The target is a PepSY domain-containing protein from Rhodobacterales.

Target sequence: MTRAIALIAAVLAGPALADDDCFVPMADWHPRAAVAEMAQDQGWTVRRIKIDDGCYEIKGRDQTGRRVEVKLHPGTLEVIEIEYDEEDDDD

Starting nanobody, numbered sequentially along the chain: QVQLVESGGGLVQAGGSLRLSCAASRSNLRFYTMGWYRQAPGKQRELVADITRDGSTNYADSVKGRFTIARDNAKNTAYLQMNSLKPEDTAVYYCNAAPVRSRGAGLWGQGTQVTVSS

The predicted pose of the binder on its target:
């Protein structure tokens, strides 16, 4: 009995794969301490620095006290995205 | 509060020049894409020019060849040199420091009026 498992070539990557904006080789990453220092220079209060989707993500508060999530490029520390998460205001 | 301050606006005759400046005291602008927008009465705000961290520039068609955007990260400042001004350039000009994925988001100034008389 011949068992032929056809290799199904994956059809083209879906839209979800287009969201990977922080694909940076590990050798090019700034250290976490540089991220904390950058956040301090911006006047942000950092609660957490994590890695998500290949980017650094800062959770904390901005200089006005609003809760913020900041996505940074790990190779340049460029600000990619800022989301404000005021207590009951997620719009 | 507001961390971006525009200056250099005013009244100028057609054909004249102005240089707008945008400075920040609390945010390091080198991590952002800097942009200039303008809004004339009764019109929507429109992008005039932007400049990335690496220095790549983009201009609205209506200002190409007349306006030049620049940044000076050592002074934490962005500039818009406006030459050959026309009455249709009359607007409030706003500075913006934007995240890469969210043009027109991030930090804004309060604006500076530019008025070009014929």
């Amino acid at each position: 009995m011949t068992r032929a498992i056809a290799l199904i070539a994956a059809v083209l990557a879906g839209p979800a794969l287009a969201d990977d904006d922080c694909f940076v080789p590990m050798a090019d990453w700034h250290p976490r301490a540089a991220v904390a220092e950058m956040a301090q220079d911006q006047g942000w209060t950092v609660r957490r620095i994590k890695i998500d989707d290949g980017c650094y993500e800062i959770k904390g508060r901005d200089q006005t006290g609003r809760r913020v999530e900041v996505k940074l490029h790990p190779g340049t520390l460029e600000v990619i995205e800022i989301e404000y998460d005021e207590e009951d205001d997620d719009d | 509060q507001v961390q971006l301050v525009e200056s250099g606006g005013g009244l100028v005759q057609a054909g004249g020049s102005l240089r707008l400046s945008c400075a920040a005291s609390r945010s390091n602008l080198r991590f952002y894409t800097m942009g200039w927008y303008r809004q004339a009465p009764g019109k929507q705000r429109e992008l005039v020019a932007d400049i990335t961290r690496d220095g790549s520039t983009n201009y609205a068609d209506s200002v190409k060849g007349r306006f030049t955007i620049a940044r000076d990260n050592a002074k934490n400042t962005a500039y818009l040199q406006m030459n050959s001004l026309k009455p249709e350039d009359t607007a409030v000009y706003y500075c913006n420091a934007a995240p890469v994925r969210s043009r027109g988001a991030g930090l804004w100034g309060q604006g500076t009026q530019v008025t070009v008389s014929s």

All structures and binding effects here are computed predictions, and experiments might show something different.

## Candidate 1: positions 33 and 98

Due to Thr33 to Lys in CDR1 and Ala98 to Gly in CDR3, the predicted interaction is greatly reinforced. Thr33 only grazes target Glu78, and Lys33 has no stable contact; Ala98 has none either, while Gly98 just brushes target Val79. Elsewhere, binder Gly106 gains a backbone hydrogen bond to target Tyr84, while binder Asn28 loses one to Gln42 and Arg101 stops packing against Asp21.

The benefit may be indirect, through loop shape, and cannot be assigned to either mutation alone. Both enter the parent sequence, the best design so far.

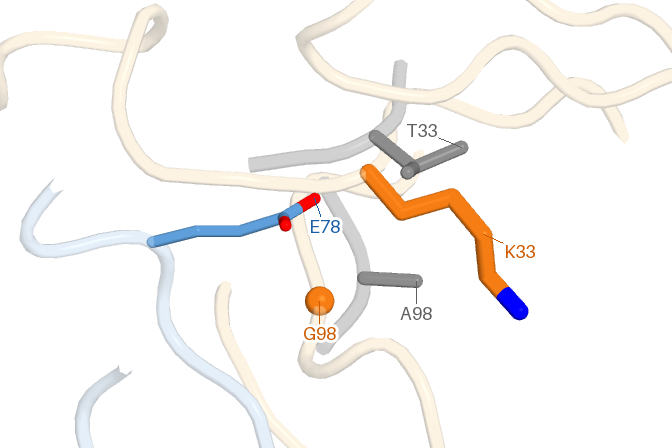
Thr33 to Lys and Ala98 to Gly with target Glu78, showing old side chains in gray, new ones in orange and target residues in blue. Each close-up shows one of several predicted models, with close polar atoms joined by dashes; the text follows the consensus of the predictions, so the two can differ.

## Candidate 2: position 32

Upon mutation of Tyr32 to Phe in CDR1, the complex is predicted to form more readily. Tyr32 rests against target Val79, whereas Phe32 also reaches Gln42 and Trp44. Binder Asn28 and Arg101 recover their lost contacts. Without its hydroxyl, the ring probably settles more easily into this largely nonpolar patch. Phe32 is carried forward.

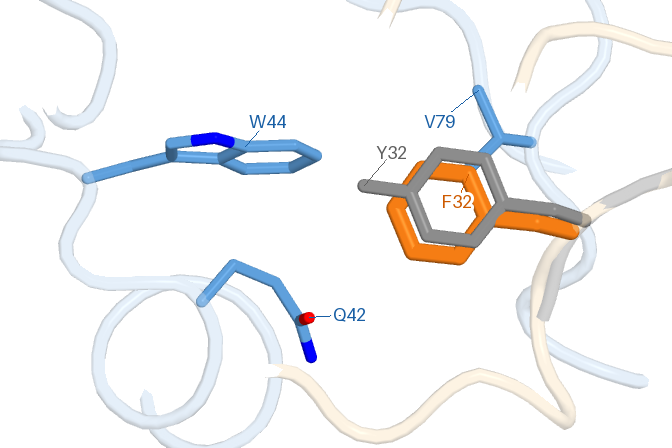
Tyr32 to Phe with target Gln42, Trp44 and Val79.

## Candidate 3: position 99

Pro99 to Glu in CDR3, compared with the parent sequence, produces much looser predicted binding. Pro99 lies against target Glu81 and Ile82, but with Glu there is no reliable binding pose. Losing proline's rigidity may unsettle the loop, and a negative charge beside Glu81 could add repulsion. Pro99 stays.

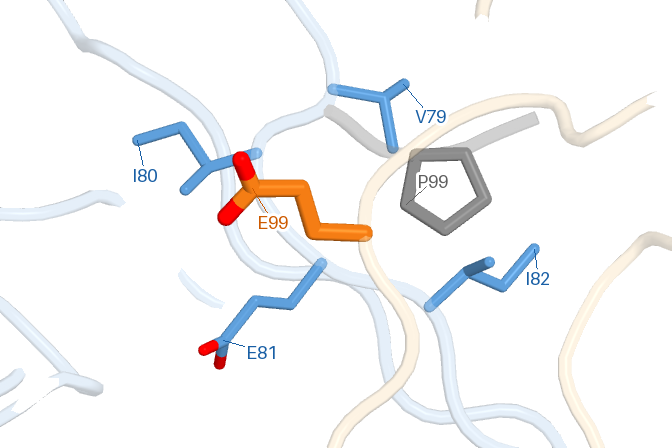
Pro99 to Glu with target Val79, Ile80, Glu81 and Ile82.

## Candidate 4: position 32

Due to Phe32 to Asn, the modelled interaction is severely undermined. The ring's contacts with target Gln42, Trp44 and Val79 give way to an uncertain placement of the whole binder. A short, polar amide is presumably a poor cover for this patch, and the parent keeps Phe32.

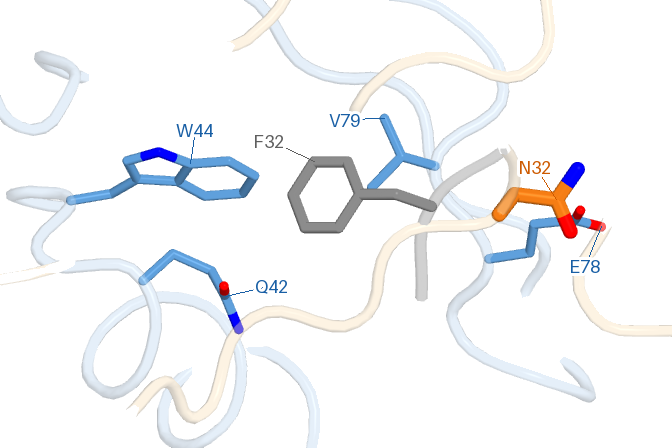
Phe32 to Asn, overlaid on the parent's pose, with target Gln42, Trp44, Glu78 and Val79.

## Candidate 5: position 100

Upon mutation of Val100 to Pro in CDR3, the complex is expected to form far less readily. Val100 leans on target Glu78 and hydrogen bonds, backbone to backbone, with Val79 and Ile80. The candidate has no dependable pose. Proline lacks an amide hydrogen and restricts the backbone, which probably disrupts this strand-like pairing. Val100 is retained.

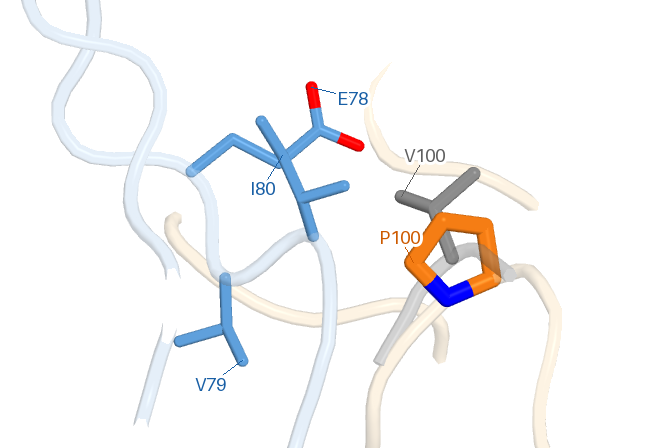
Val100 to Pro with target Glu78, Val79 and Ile80.

## Candidate 6: position 99

Pro99 to Leu gives much looser computed binding than the parent sequence. In place of proline's packing against target Glu81 and Ile82, no clear binding arrangement emerges. Leucine is nonpolar and uncharged, so charge alone cannot explain this position's sensitivity; proline's compact shape and backbone constraint are likelier reasons. The mutation is dropped.

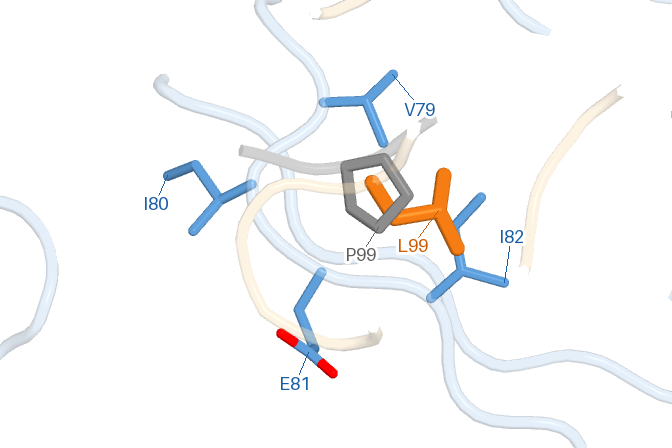
Pro99 to Leu, overlaid on the parent's pose, with target Val79, Ile80, Glu81 and Ile82.

## Candidate 7: position 31

Due to Phe31 to Leu in CDR1, the predicted interaction is greatly weakened. Phe31 sits against target Met38 and Leu77 while its backbone hydrogen bonds with that of Val79. With Leu, the binder cannot be placed with confidence. Hydrophobicity alone seems insufficient, and the site probably needs a broad, flat ring. Phe31 remains.

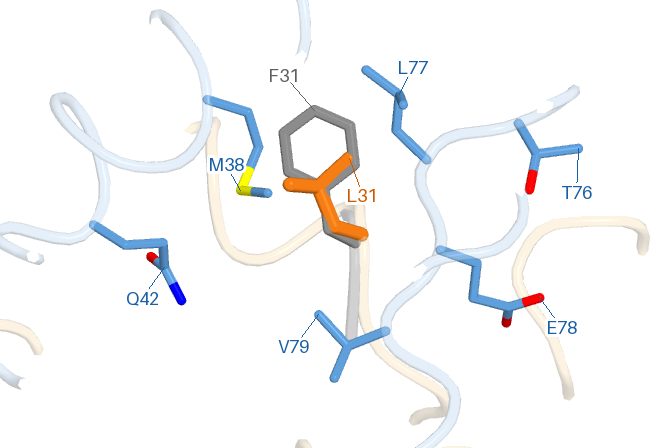
Phe31 to Leu with target Met38, Gln42, Thr76, Leu77, Glu78 and Val79.

## Candidate 8: position 28

Upon mutation of Asn28 to Ile in CDR1, the modelled complex forms more readily. Asn28 makes a backbone hydrogen bond to target Gln42, whereas Ile28 packs against both Asp41 and Gln42 on the target's helix. Binder Val2, in the framework, gains a backbone hydrogen bond to target Gln63, and Phe32 loses its contact with Trp44.

Even polar residues offer carbon surface, and a branched nonpolar side chain may fit well against it here. Ile28 joins the parent sequence.

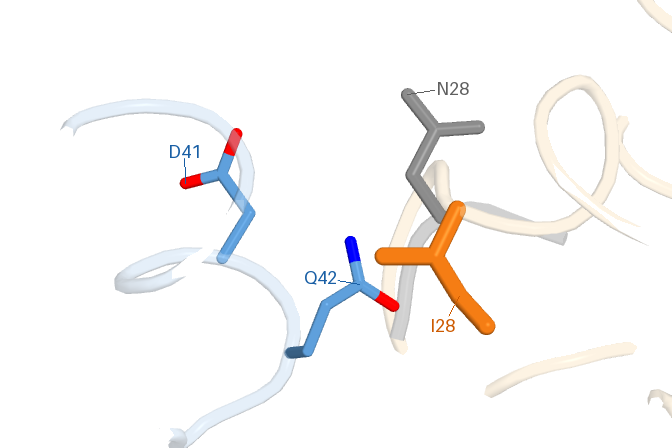
Asn28 to Ile with target Asp41 and Gln42.

## Candidate 9: position 28

Ile28 to Trp, compared with the new parent sequence, produces far looser predicted binding. Trp28 keeps contact with target Gln42 but not Asp41. Binder Phe32 trades Gln42 for Ile82, Arg53 swaps packing against Thr76 for a hydrogen bond to its backbone, and Val2 loses its bond to Gln63. The bulky indole appears to disturb the surrounding fit, so Ile28 stays.

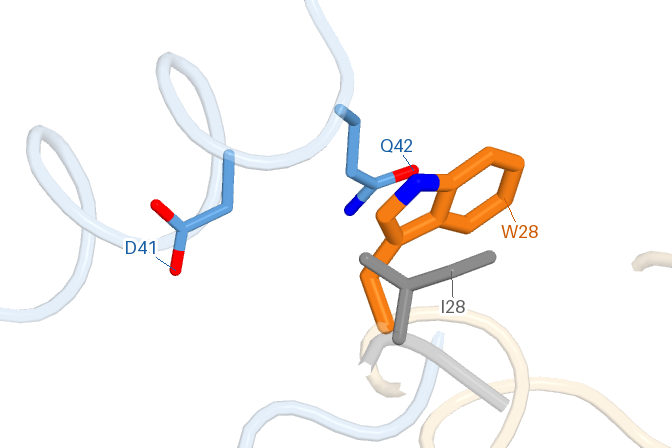
Ile28 to Trp with target Asp41 and Gln42.

## Candidate 10: positions 52 and 106

Due to Thr52 to Arg in CDR2 and Gly106 to Arg in CDR3, the computed interaction is severely undermined. Where Thr52 only skims target Glu78, Arg52 packs against it and forms a salt bridge. Arg106, however, loses glycine's backbone hydrogen bond to target Tyr84 and finds no lasting contact.

The pose shifts: binder Val2 loses its bond to Gln63, Phe32 moves from Gln42 to Ile82, Arg53 bonds to the Thr76 backbone and Val100 packs against Ile80. A new salt bridge thus need not improve the whole, though either mutation could be responsible. Neither is kept.

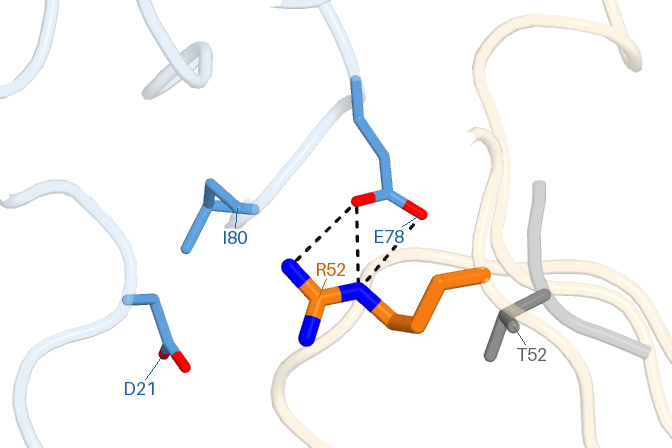
Thr52 to Arg with target Asp21, Glu78 and Ile80.

## Candidate 11: position 53

Upon mutation of Arg53 to Tyr in CDR2, the complex is predicted to form much less readily. Tyr53 preserves the packing and backbone hydrogen bond with target Glu78 but no longer touches Thr76. Binder Val2 and Gly106 lose their bonds to Gln63 and Tyr84, although Ile28 gains a backbone bond to Gln42. Arginine's flexible reach, and perhaps its positive charge near an acidic surface, seem to suit this spot. Arg53 is retained.

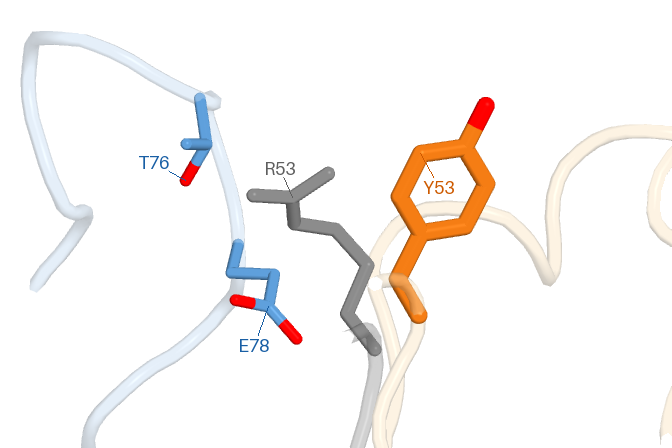
Arg53 to Tyr with target Thr76 and Glu78.

## Candidate 12: position 31

Phe31 to Tyr produces predicted binding roughly equivalent to that of the parent sequence. Tyr31 keeps the packing against target Met38 and Leu77 and the backbone bond with Val79. Together with the Leu result, this suggests that the aromatic ring matters and that there is room for a hydroxyl. With no clear gain, the parent keeps Phe31.

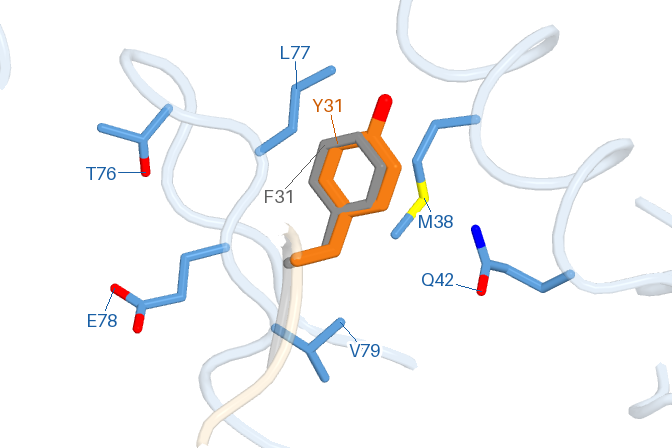
Phe31 to Tyr with target Met38, Gln42, Thr76, Leu77, Glu78 and Val79.

## Candidate 13: positions 28 and 100

Due to Ile28 to Ser and Val100 to Gly, the modelled interaction is greatly undermined. Ser28 only grazes target Gln42, giving up isoleucine's packing there and on Asp41. Gly100 maintains the backbone bonds with target Val79 and Ile80 but no longer packs against Glu78. Binder Phe32 also loses Gln42, and Arg101 loses a salt bridge to Glu81.

Both mutations strip away nonpolar surface, and glycine may loosen the loop, but their effects cannot be separated. Both are discarded.

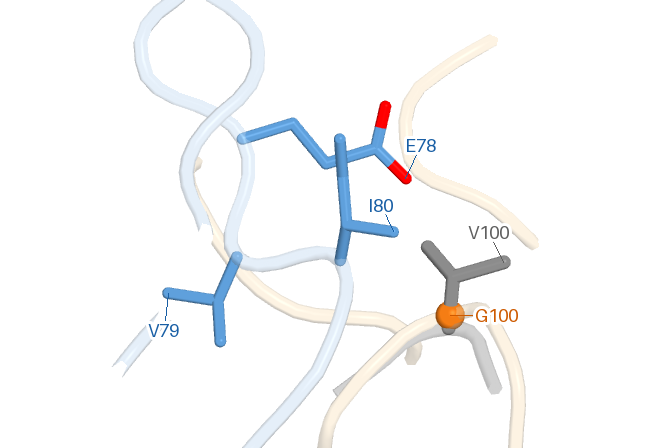
Val100 to Gly with target Glu78, Val79 and Ile80.

## Candidate 14: position 32

Upon mutation of Phe32 to Met, the complex is expected to form less readily. Met32 still rests on target Val79 but loses the contact with Gln42. A flexible, nonpolar chain seems to replace the ring only in part, and Phe32 stays.

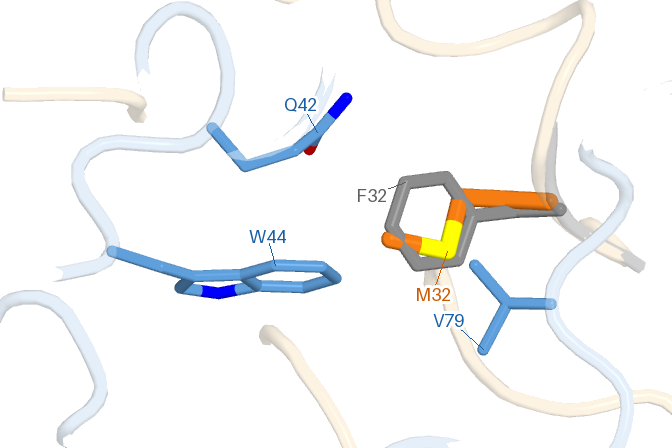
Phe32 to Met with target Gln42, Trp44 and Val79.

## Candidate 15: position 32

Phe32 to Gln, set against the parent sequence, gives much looser computed binding. Phe32 spans target Gln42 and Val79, while the Gln candidate has no trustworthy pose. Glutamine is close to methionine in size, so the larger loss points to polarity as a liability here. The parent is unchanged.

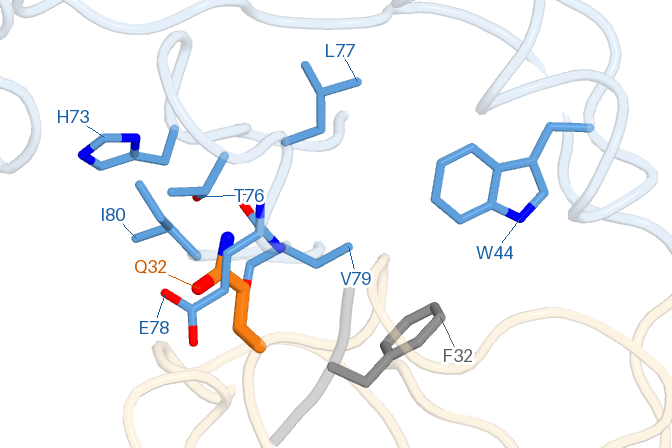
Phe32 to Gln, overlaid on the parent's pose, with target Trp44, His73, Thr76, Leu77, Glu78, Val79 and Ile80.

## Candidate 16: position 100

Due to Val100 to Pro, now in the parent carrying Ile28, the predicted interaction is severely undermined. As before, no reliable pose replaces valine's packing against target Glu78 and backbone pairing with Val79 and Ile80. The improved CDR1 apparently cannot make up for disrupting that pairing. Val100 remains.

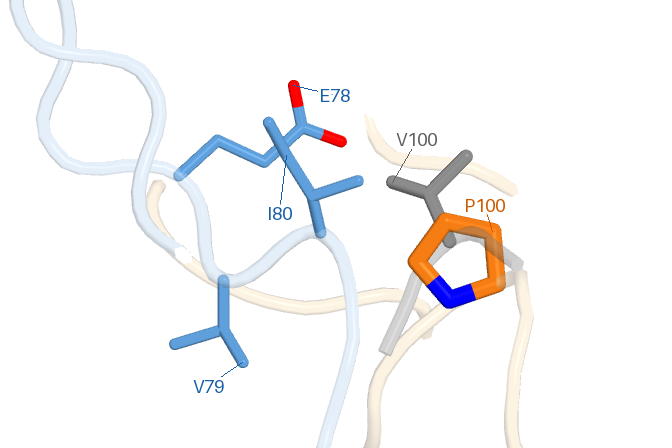
Val100 to Pro with target Glu78, Val79 and Ile80.

## Candidate 17: position 32

Upon mutation of Phe32 to Gly, the modelled complex forms far less readily. No side chain is left to meet target Gln42 and Val79, and the binder's placement becomes uncertain. Lost packing and a floppier CDR1 may both contribute. The mutation is not kept.

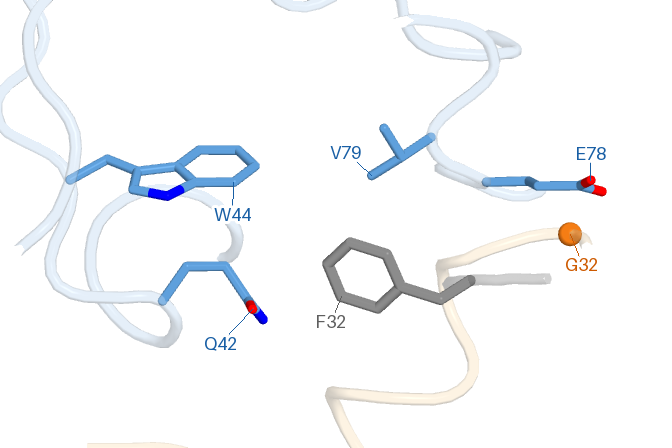
Phe32 to Gly with target Gln42, Trp44, Glu78 and Val79.

## Candidate 18: position 99

Pro99 to Lys produces far looser predicted binding than the parent sequence. Pro99 nestles against target Val79, Glu81 and Ile82, and the Lys candidate has no well-defined pose despite a charge complementary to Glu81. Acidic, nonpolar and basic replacements all fare poorly, which suggests that proline's geometry is what counts. Pro99 stays.

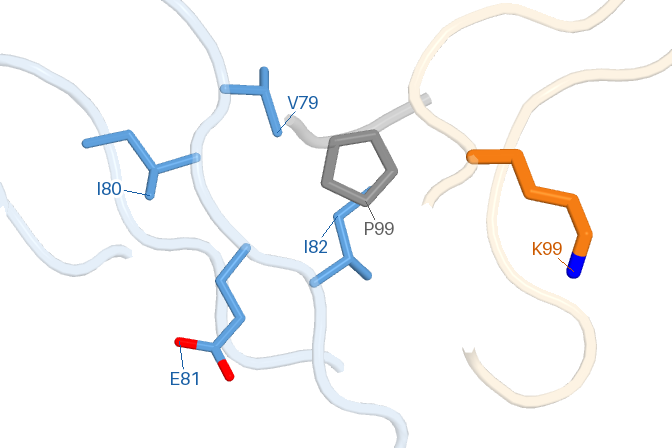
Pro99 to Lys, overlaid on the parent's pose, with target Val79, Ile80, Glu81 and Ile82.

## Candidate 19: position 32

Due to Phe32 to Asn, this time alongside Ile28, the computed interaction is greatly weakened. The ring's packing against target Gln42 and Val79 again gives way to an unresolved pose. A small polar residue seems ill suited here in either background, and Phe32 is retained.

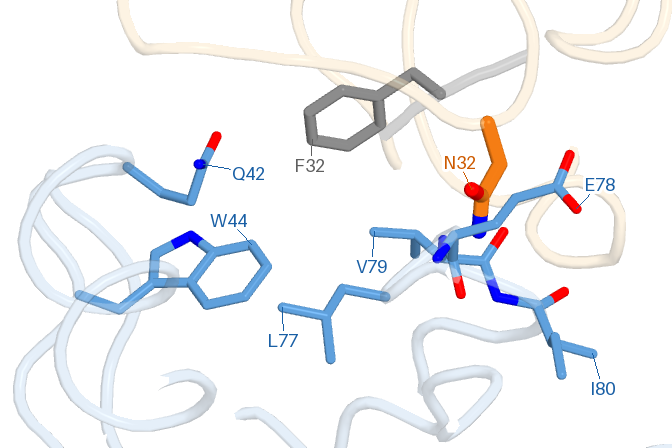
Phe32 to Asn, overlaid on the parent's pose, with target Gln42, Trp44, Leu77, Glu78, Val79 and Ile80.

## Final design and target preferences

The best design overall is candidate 8, which carries Asn28 to Ile, Tyr32 to Phe, Thr33 to Lys and Ala98 to Gly. Its interface is modelled with confidence, and its predicted binding is far better than that of the starting nanobody.

Final sequence: QVQLVESGGGLVQAGGSLRLSCAASRSILRFFKMGWYRQAPGKQRELVADITRDGSTNYADSVKGRFTIARDNAKNTAYLQMNSLKPEDTAVYYCNAGPVRSRGAGLWGQGTQVTVSS

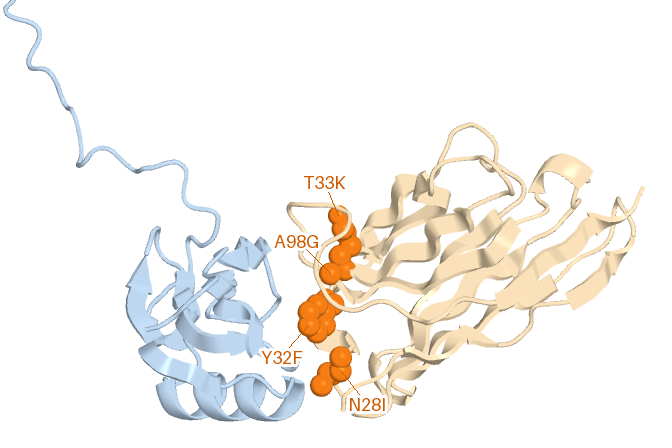
The whole final complex, with the target in pale blue, the binder in pale orange and side chains that differ from the start as orange spheres.

The predictions favor a binder that pairs its backbone with target Val79 and Ile80, through Phe31, Val100 and Arg101, and surrounds that pairing with well-fitted side chains. In CDR1, they favor Phe or Tyr at 31 against target Met38 and Leu77, Phe at 32 against Gln42 and Val79, and a medium-sized nonpolar residue, Ile, at 28 against Asp41 and Gln42. Lys33 and Gly98 are supported only as a pair.

In CDR3, the preference is for rigid Pro99 against target Val79, Glu81 and Ile82, followed by Val100, whose backbone can donate a hydrogen bond. Binder Arg101, never varied, forms salt bridges with target Asp21 and Glu81 despite lying near the like-charged Lys71. In CDR2, Arg53 is preferred over Tyr beside target Thr76 and Glu78. At the edges, binder Gln1 and Val2 meet target Gln63, and Ala105 and Gly106 meet Tyr84.

The predictions argue against small or polar nonaromatic residues at binder position 32, Leu at 31, Trp at 28, Pro at 100 and replacing Pro99. They also disfavor Ser28 combined with Gly100, and Arg52 combined with Arg106, where a new salt bridge comes with a shifted pose.